# Binder replacements against an Actinomycetospora cyclase

The target is a cyclase from an unclassified Actinomycetospora.

Target sequence: MARLLIEHRVADYERWLQAFDSDLNADGTDGDEFRRKLGVRRYHVMRGADDPNLVLIDMEYDSPQQAEAHLDTMRGIWGQVEGKVIFGPQGRVVETTREREL

Starting minibinder: EDLEELVEEIIEEIDEFLDEQIEIFEELGEEYGEDEEVQEFIEAVIESYEDMKEQVESYSDPNSLQLVFQAFKQIIAFFYVALDFLIEEIEER

Predicted structure:
């Protein structure tokens, strides 16, 4: 199991979230269909407690190959939209090496 | 052979979609044609669509084409959001 961790700032969180959810499908489907096709099993979208325009995203995949492929796609997207809606995007693929319930 | 026909059909579908988006943004540019910042943004967006059309010609795998098509749709959704911000900023001044 692998994870993609993403961090960036946004100009307006609510509008960013609308675009994050959208993939311009006429049948009313959303960006989650795209994420499922890339192998995303579960994700969290989080915003900074002290900075509501700071966004963190944690996406889970079955394999690191799927996470790397998605990161490559995200970098292409970021190259087109940085400076307008998204600022300072960074991403990294990680693996969970320790997990506990307390 | 069937694979090559499928690739060509998908590329054609992407080209038609991007041509539609170009037309939409050209019409938006005409609507806001007096604002220099809006015009510069729309020109950059249309240039990006032209680059996307060139990019798809290099793919020979249907699955890769479908993935890049979806990535283009996400990028375009962000372009609409960015334009809305720009217009609102101008109207608030």
């Amino acid at each position: 199991m692998a994870r993609l961790l993403i961090e960036h700032r946004v100009a307006d969180y609510e509008r960013w979230l609308q675009a994050f959810d959208s993939d311009l499908n006429a049948d009313g489907t959303d960006g989650d269909e795209f994420r499922r096709k890339l192998g995303v099993r579960r994700y969290h979208v989080m915003r900074g407690a002290d900075d509501p325009n700071l966004v963190l995203i944690d996406m889970e995949y079955d394999s690191p190959q799927q996470a790397e492929a998605h990161l490559d796609t995200m970098r292409g997207i970021w190259g087109q939209v940085e400076g307008k809606v998204i600022f300072g995007p960074q991403g990294r693929v990680v693996e969970t090496t320790r997990e506990r319930e307390l | 052979e069937d694979l090559e026909e499928l690739v060509e059909e998908i590329i054609e579908e992407i080209d038609e979609f991007l041509d539609e988006q170009i037309e939409i943004f050209e019409e938006l540019g005409e609507e806001y044609g007096e604002d220099e910042e809006v015009q510069e943004f729309i020109e950059a967006v249309i240039e990006s669509y032209e680059d996307m059309k060139e990019q798809v010609e290099s793919y020979s795998d249907p699955n890769s084409l479908q993935l890049v098509f979806q990535a283009f749709k996400q990028i375009i959704a962000f372009f609409y959001v960015a334009l809305d911000f720009l217009i609102e900023e101008i109207e608030e001044r």

Nothing here is measured: all structures and binding effects come from a structure prediction model.

## p.Gln74Ser/p.Phe79Ile

What is the predicted binding consequence of p.Gln74Ser/p.Phe79Ile? Decline. In the starting incumbent's third helix, Gln74 hydrogen-bonds to the backbone of target Ala19 and Ser22, while Phe79 lies against target Gln80 and Val81. The smaller replacements may lack the reach, but the variant cannot be placed reliably.

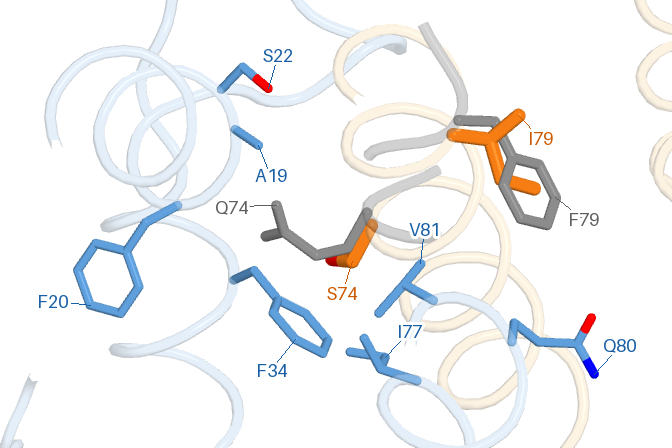
Binder p.Gln74Ser/p.Phe79Ile near target Ala19, Ser22, Gln80 and Val81, with old side chains gray, new ones orange and target residues blue. In every panel, a dashed line is a polar contact in that particular model; a bond that most other predictions lack is treated as absent in the text.

## p.Gln70Glu/p.Val81Leu

Would p.Gln70Glu/p.Val81Leu make a stronger or weaker candidate? Neither; predicted binding is similar. Binder Leu81 adds target Ala19, and Glu70 adds target Lys37 but sits near the like-charged target Asp23. Some packing on target Ile77 and Gln80 disappears, so gains and losses may cancel.

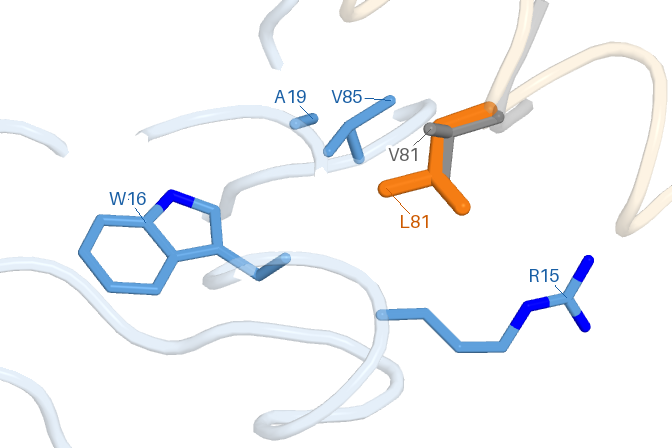
Binder p.Val81Leu beside target Arg15, Ala19 and Val85.

## p.Phe85Leu

Does p.Phe85Leu cost any binding? No, a large gain is predicted, making this the incumbent. The binder's ring touches target Ala11, Asp12 and Arg15; leucine keeps only Arg15. The contacts don't explain the gain, though a smaller, flexible side chain may fit better.

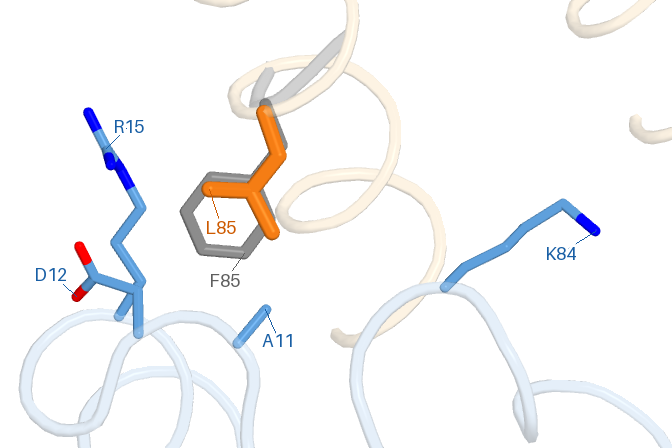
Binder p.Phe85Leu beside target Ala11, Asp12 and Arg15.

## p.Phe78Leu/p.Ala82Gly

Does p.Phe78Leu/p.Ala82Gly affect binding at all? Yes, it greatly weakens it in the model. Binder Phe78 fills a hydrophobic patch of target Trp16, Ala19, Ile77, Val81, Val85 and Ile86; leucine retains only Ala19 and Val85. Binder Gly82, a poor helix former, loses target Lys84, and the binder shifts. Either replacement could be responsible.

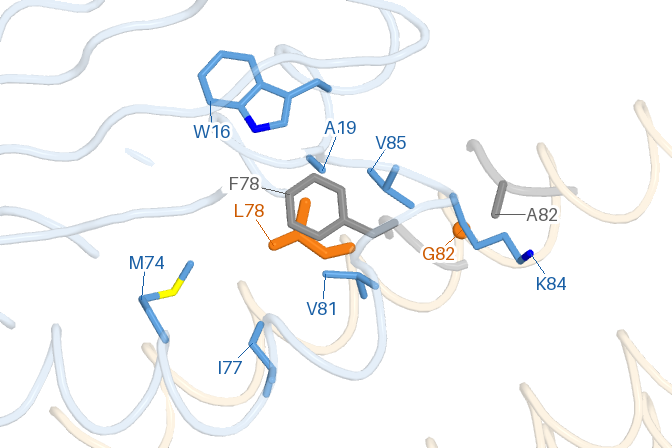
Binder p.Phe78Leu/p.Ala82Gly near target Trp16, Ala19, Lys84 and Val85.

## p.Ile76Asp/p.Leu85Ile

What verdict describes the predicted effect of p.Ile76Asp/p.Leu85Ile on binding? Decline. Binder Ile76 rests on target Leu24, a nonpolar partner that charged aspartate abandons. Binder Ile85 only grazes target Arg15, so both positions lose packing.

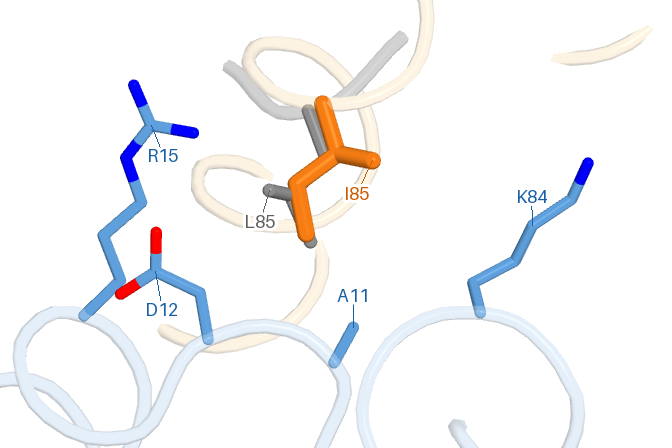
Binder p.Leu85Ile near target Ala11, Arg15 and Lys84.

## p.Gln70His

Is p.Gln70His a stronger or weaker candidate? It seems equivalent in the prediction. Binder histidine leans on target Phe34 as glutamine does and adds no partner. The incumbent keeps Gln70.

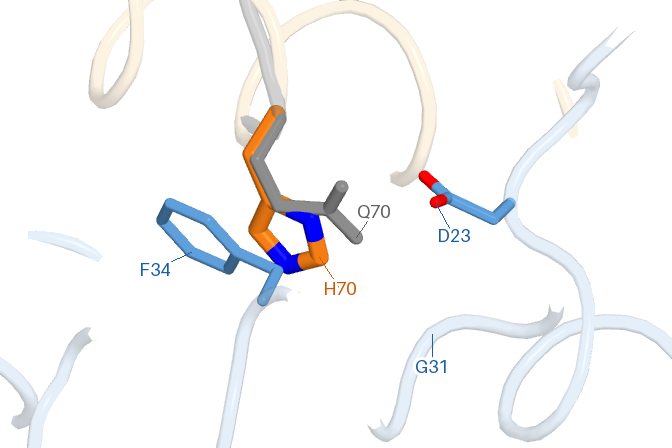
Binder p.Gln70His near target Asp23 and Phe34.

## p.Phe17Tyr/p.Ser48Phe

Does p.Phe17Tyr/p.Ser48Phe cost anything? Yes, predicted binding falls. In the binder's first helix, Phe17 contacts target Leu24, whereas the more polar tyrosine merely brushes target Asn25. In the second helix, Phe48 packs against target Gln80 more than serine does, apparently without compensating.

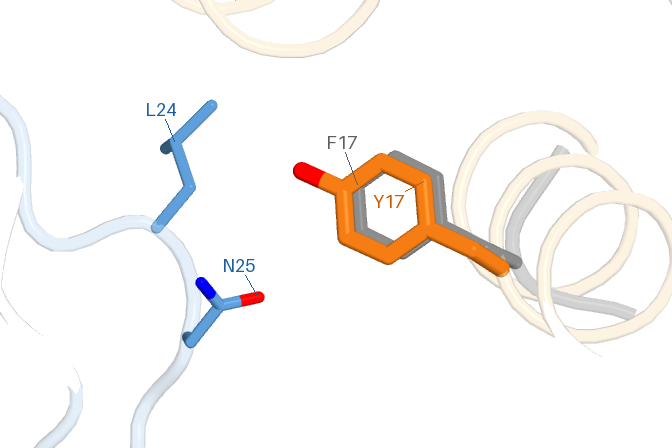
Binder p.Phe17Tyr near target Leu24 and Asn25.

## p.Glu1Leu/p.Gln66Asp

Does p.Glu1Leu/p.Gln66Asp do anything to binding? Yes, it is predicted to strengthen it, and both replacements enter the incumbent. Binder Gln66 only skims target Phe34, but aspartate forms a salt bridge with target Lys37. That pairing is the likelier cause, since binder position 1 has no lasting target contact, but neither replacement is tested alone.

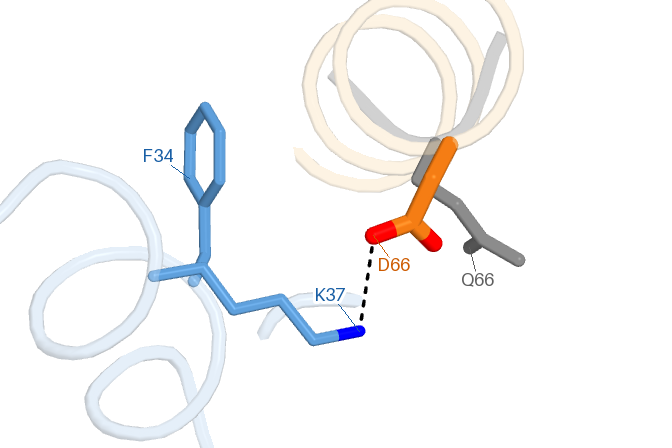
Binder p.Gln66Asp near target Phe34 and Lys37.

## p.Val81Leu/p.Glu88Gln

How does predicted binding respond to p.Val81Leu/p.Glu88Gln? Decline, and a steep one. Binder Leu81 keeps valine's partners, but neutralizing Glu88 reduces its salt bridge with target Arg15 to a hydrogen bond. Binder Ala77 also loses target Ala19. Leu81 is tolerated in an earlier pairing, which casts suspicion on the missing charge.

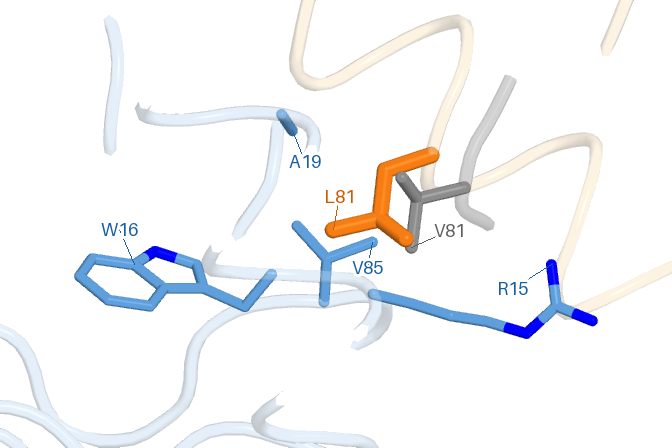
Binder p.Val81Leu beside target Arg15 and Val85.

## p.Ala82Val

Would p.Ala82Val be stronger or weaker? Much weaker, the model suggests. Valine keeps alanine's contact with target Lys84 and adds target Val85, but binder Val81 loses that same partner. A branched side chain probably crowds this spot.

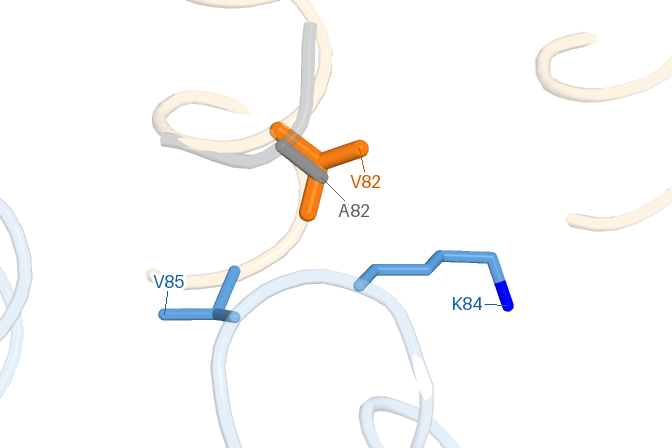
Binder p.Ala82Val beside target Lys84 and Val85.

## p.Phe17Tyr/p.Leu85Gln

Is there a binding cost to p.Phe17Tyr/p.Leu85Gln? Yes, a loss is predicted. Binder Tyr17 again gives up target Leu24, and Gln85 trades packing against target Arg15 for a hydrogen bond to the backbone of target Lys84. The polar gain seems not to repay the lost packing.

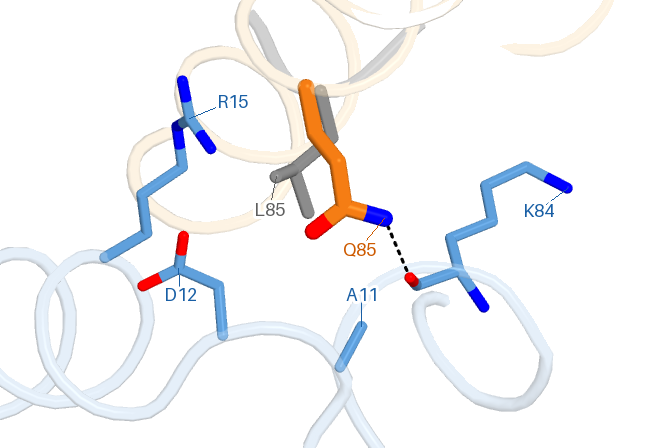
Binder p.Leu85Gln near target Arg15 and Lys84.

## p.Ile75Val/p.Ala77Pro

Does p.Ile75Val/p.Ala77Pro change binding? Yes, predicted binding weakens. The shorter binder Val75 keeps target Ile77 but loses Gln80. Binder Pro77 adds target Leu24, yet proline may distort the helix: neighboring Gln74 loses its bond to target Ala19, and Phe78 loses some packing.

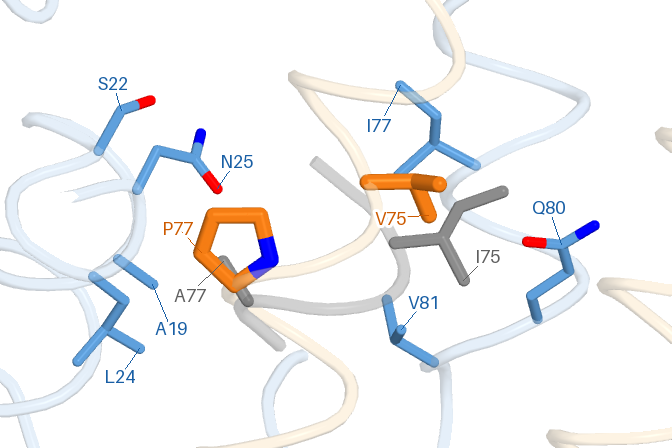
Binder p.Ile75Val/p.Ala77Pro near target Ala19, Leu24, Ile77 and Gln80.

## p.Ile76Val/p.Leu85Ile

Which word sums up predicted binding for p.Ile76Val/p.Leu85Ile? Decline. Binder Val76, though nonpolar, loses target Leu24 as aspartate does, suggesting that reach matters. Ile85 keeps target Arg15 this time, but appears in both weakened variants and may share the blame.

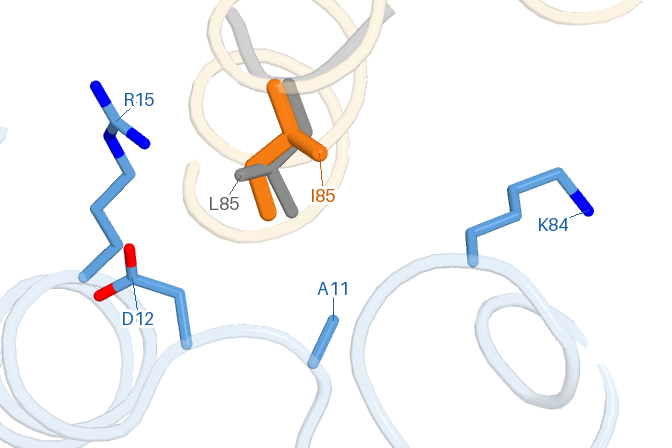
Binder p.Leu85Ile near target Asp12 and Arg15.

## p.Leu85Ala

Does p.Leu85Ala give a stronger or weaker candidate? Far weaker, by prediction. Alanine still touches target Arg15, and binder Val81 gains target Ala19, so the contacts alone don't explain it. Perhaps alanine buries too little surface where phenylalanine is too bulky.

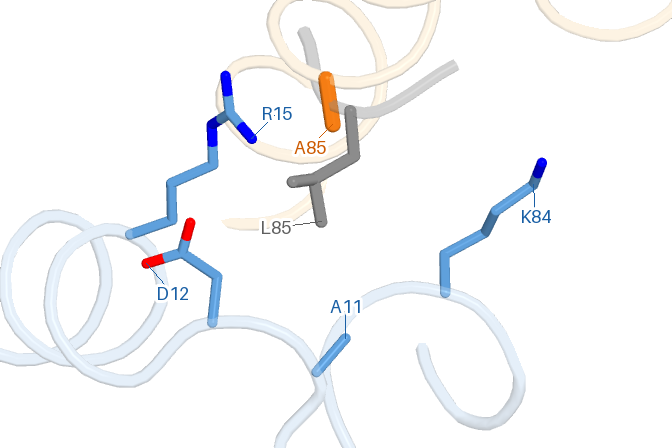
Binder p.Leu85Ala near target Asp12 and Arg15.

## p.Phe17Met/p.Ser48His

Does p.Phe17Met/p.Ser48His cost binding? Yes, the predicted loss is large. Binder Met17 scarcely reaches target Leu24. His48 preserves serine's hydrogen bond to target Gln80 and adds packing, but binder Gln74 loses its bond to target Ala19, and Leu85 leaves target Arg15. Either replacement might unsettle the fit.

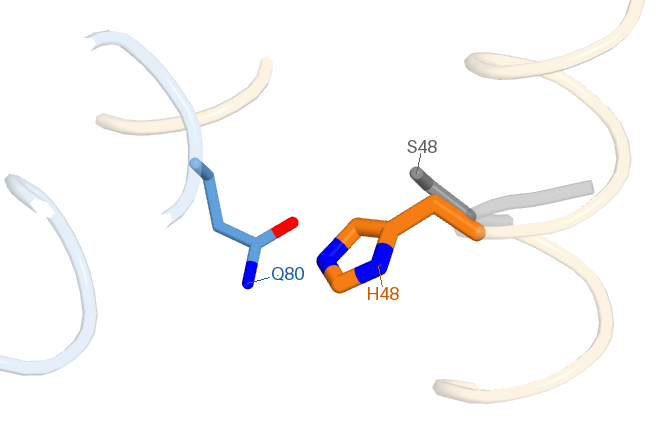
Binder p.Ser48His beside target Gln80.

## p.Ala44Tyr/p.Gln70His

Does p.Ala44Tyr/p.Gln70His matter for binding? Yes, predicted binding strengthens, and this becomes the incumbent. Where binder Ala44 has no stable contact, tyrosine reaches from the second helix to hydrogen-bond with target Gln80, backbone included, and lie against target Lys84. Binder His70 now hydrogen-bonds to target Asp23 and Lys37 and touches Glu33 as well as Phe34. Its earlier neutrality points toward Tyr44, though histidine may contribute in this new setting.

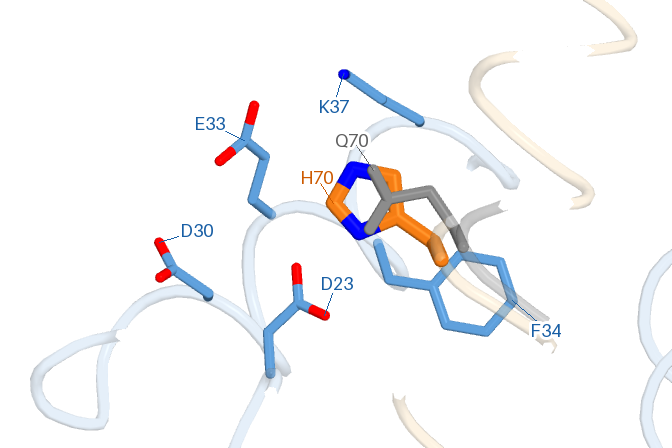
Binder p.Gln70His near target Asp23, Glu33, Phe34 and Lys37.

## p.Gln39Thr/p.Val56Ile

What binding consequence is predicted for p.Gln39Thr/p.Val56Ile? None. Neither of these positions in the binder's second helix holds a target contact before or after, which probably explains the indifference.

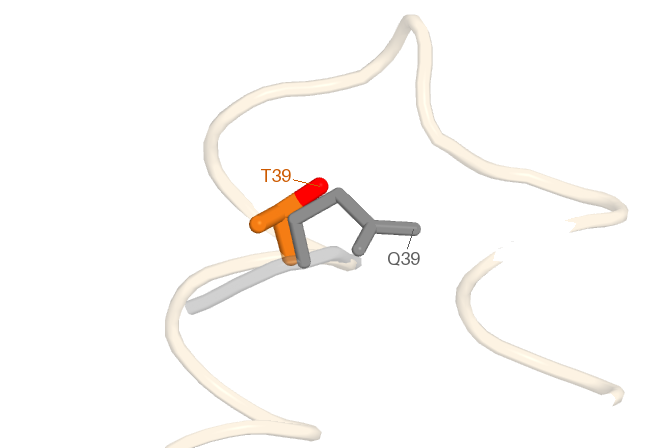
Binder p.Gln39Thr, with no target residue close enough to draw.

## p.Phe78Leu/p.Tyr80Asn

Would p.Phe78Leu/p.Tyr80Asn be stronger or weaker? Neither; it is predicted to be about equal, and the incumbent stays. Binder Leu78 retains only target Ala19, Val81 and Ile86, while Asn80 nearly loses tyrosine's contact with target Leu24. Binder Gln74 gains target Phe34, but the contacts hardly explain the tolerance. Gly82 may therefore be the culprit in the earlier Leu78 round, or the newer contacts may cushion the loss.

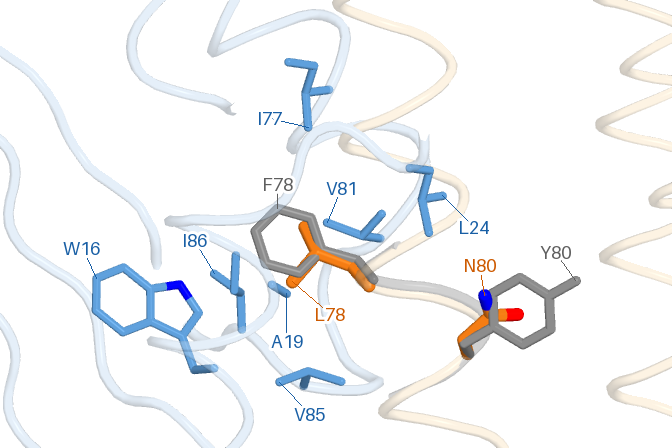
Binder p.Phe78Leu/p.Tyr80Asn near target Ala19, Leu24, Val81 and Ile86.

## What the target wants

The best design carries p.Glu1Leu/p.Ala44Tyr/p.Gln66Asp/p.Gln70His/p.Phe85Leu. Its modelled interface is confident, and its predicted binding is far better than the start's.

Final sequence: LDLEELVEEIIEEIDEFLDEQIEIFEELGEEYGEDEEVQEFIEYVIESYEDMKEQVESYSDPNSLDLVFHAFKQIIAFFYVALDLLIEEIEER

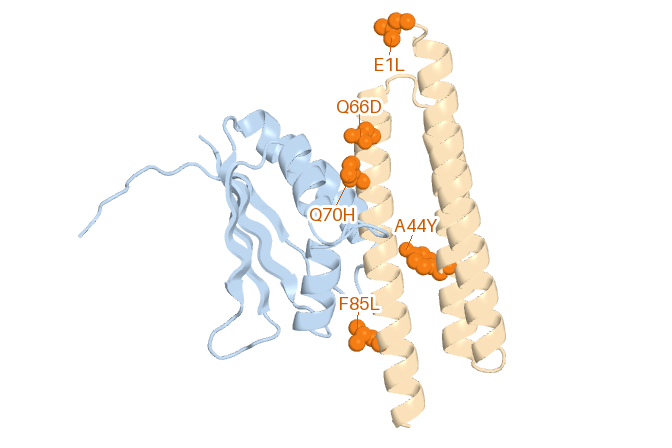
The final complex, with the target pale blue, the binder pale orange and side chains that differ from the start as orange spheres.

The predictions favor a binder whose third helix has a nonpolar center and acidic ends. Binder Phe78 occupies the patch around target Trp16 and Val81, though leucine can suffice, with Ile75 and Phe79 alongside. Binder Phe17 and Ile76 cover target Leu24. Toward the ends, binder Asp66 pairs with target Lys37 and Glu88 with target Arg15. Binder Tyr44, Ser48, His70 and Gln74 supply hydrogen bonds.

The clearest predicted preferences, from single replacements, concern size: leucine rather than phenylalanine or alanine at binder position 85, and alanine rather than valine at 82. Paired replacements argue less firmly against weakening the packing on target Leu24 from binder positions 17 and 76, neutralizing binder Glu88, enlarging Ser48, or putting glycine or proline in the third helix.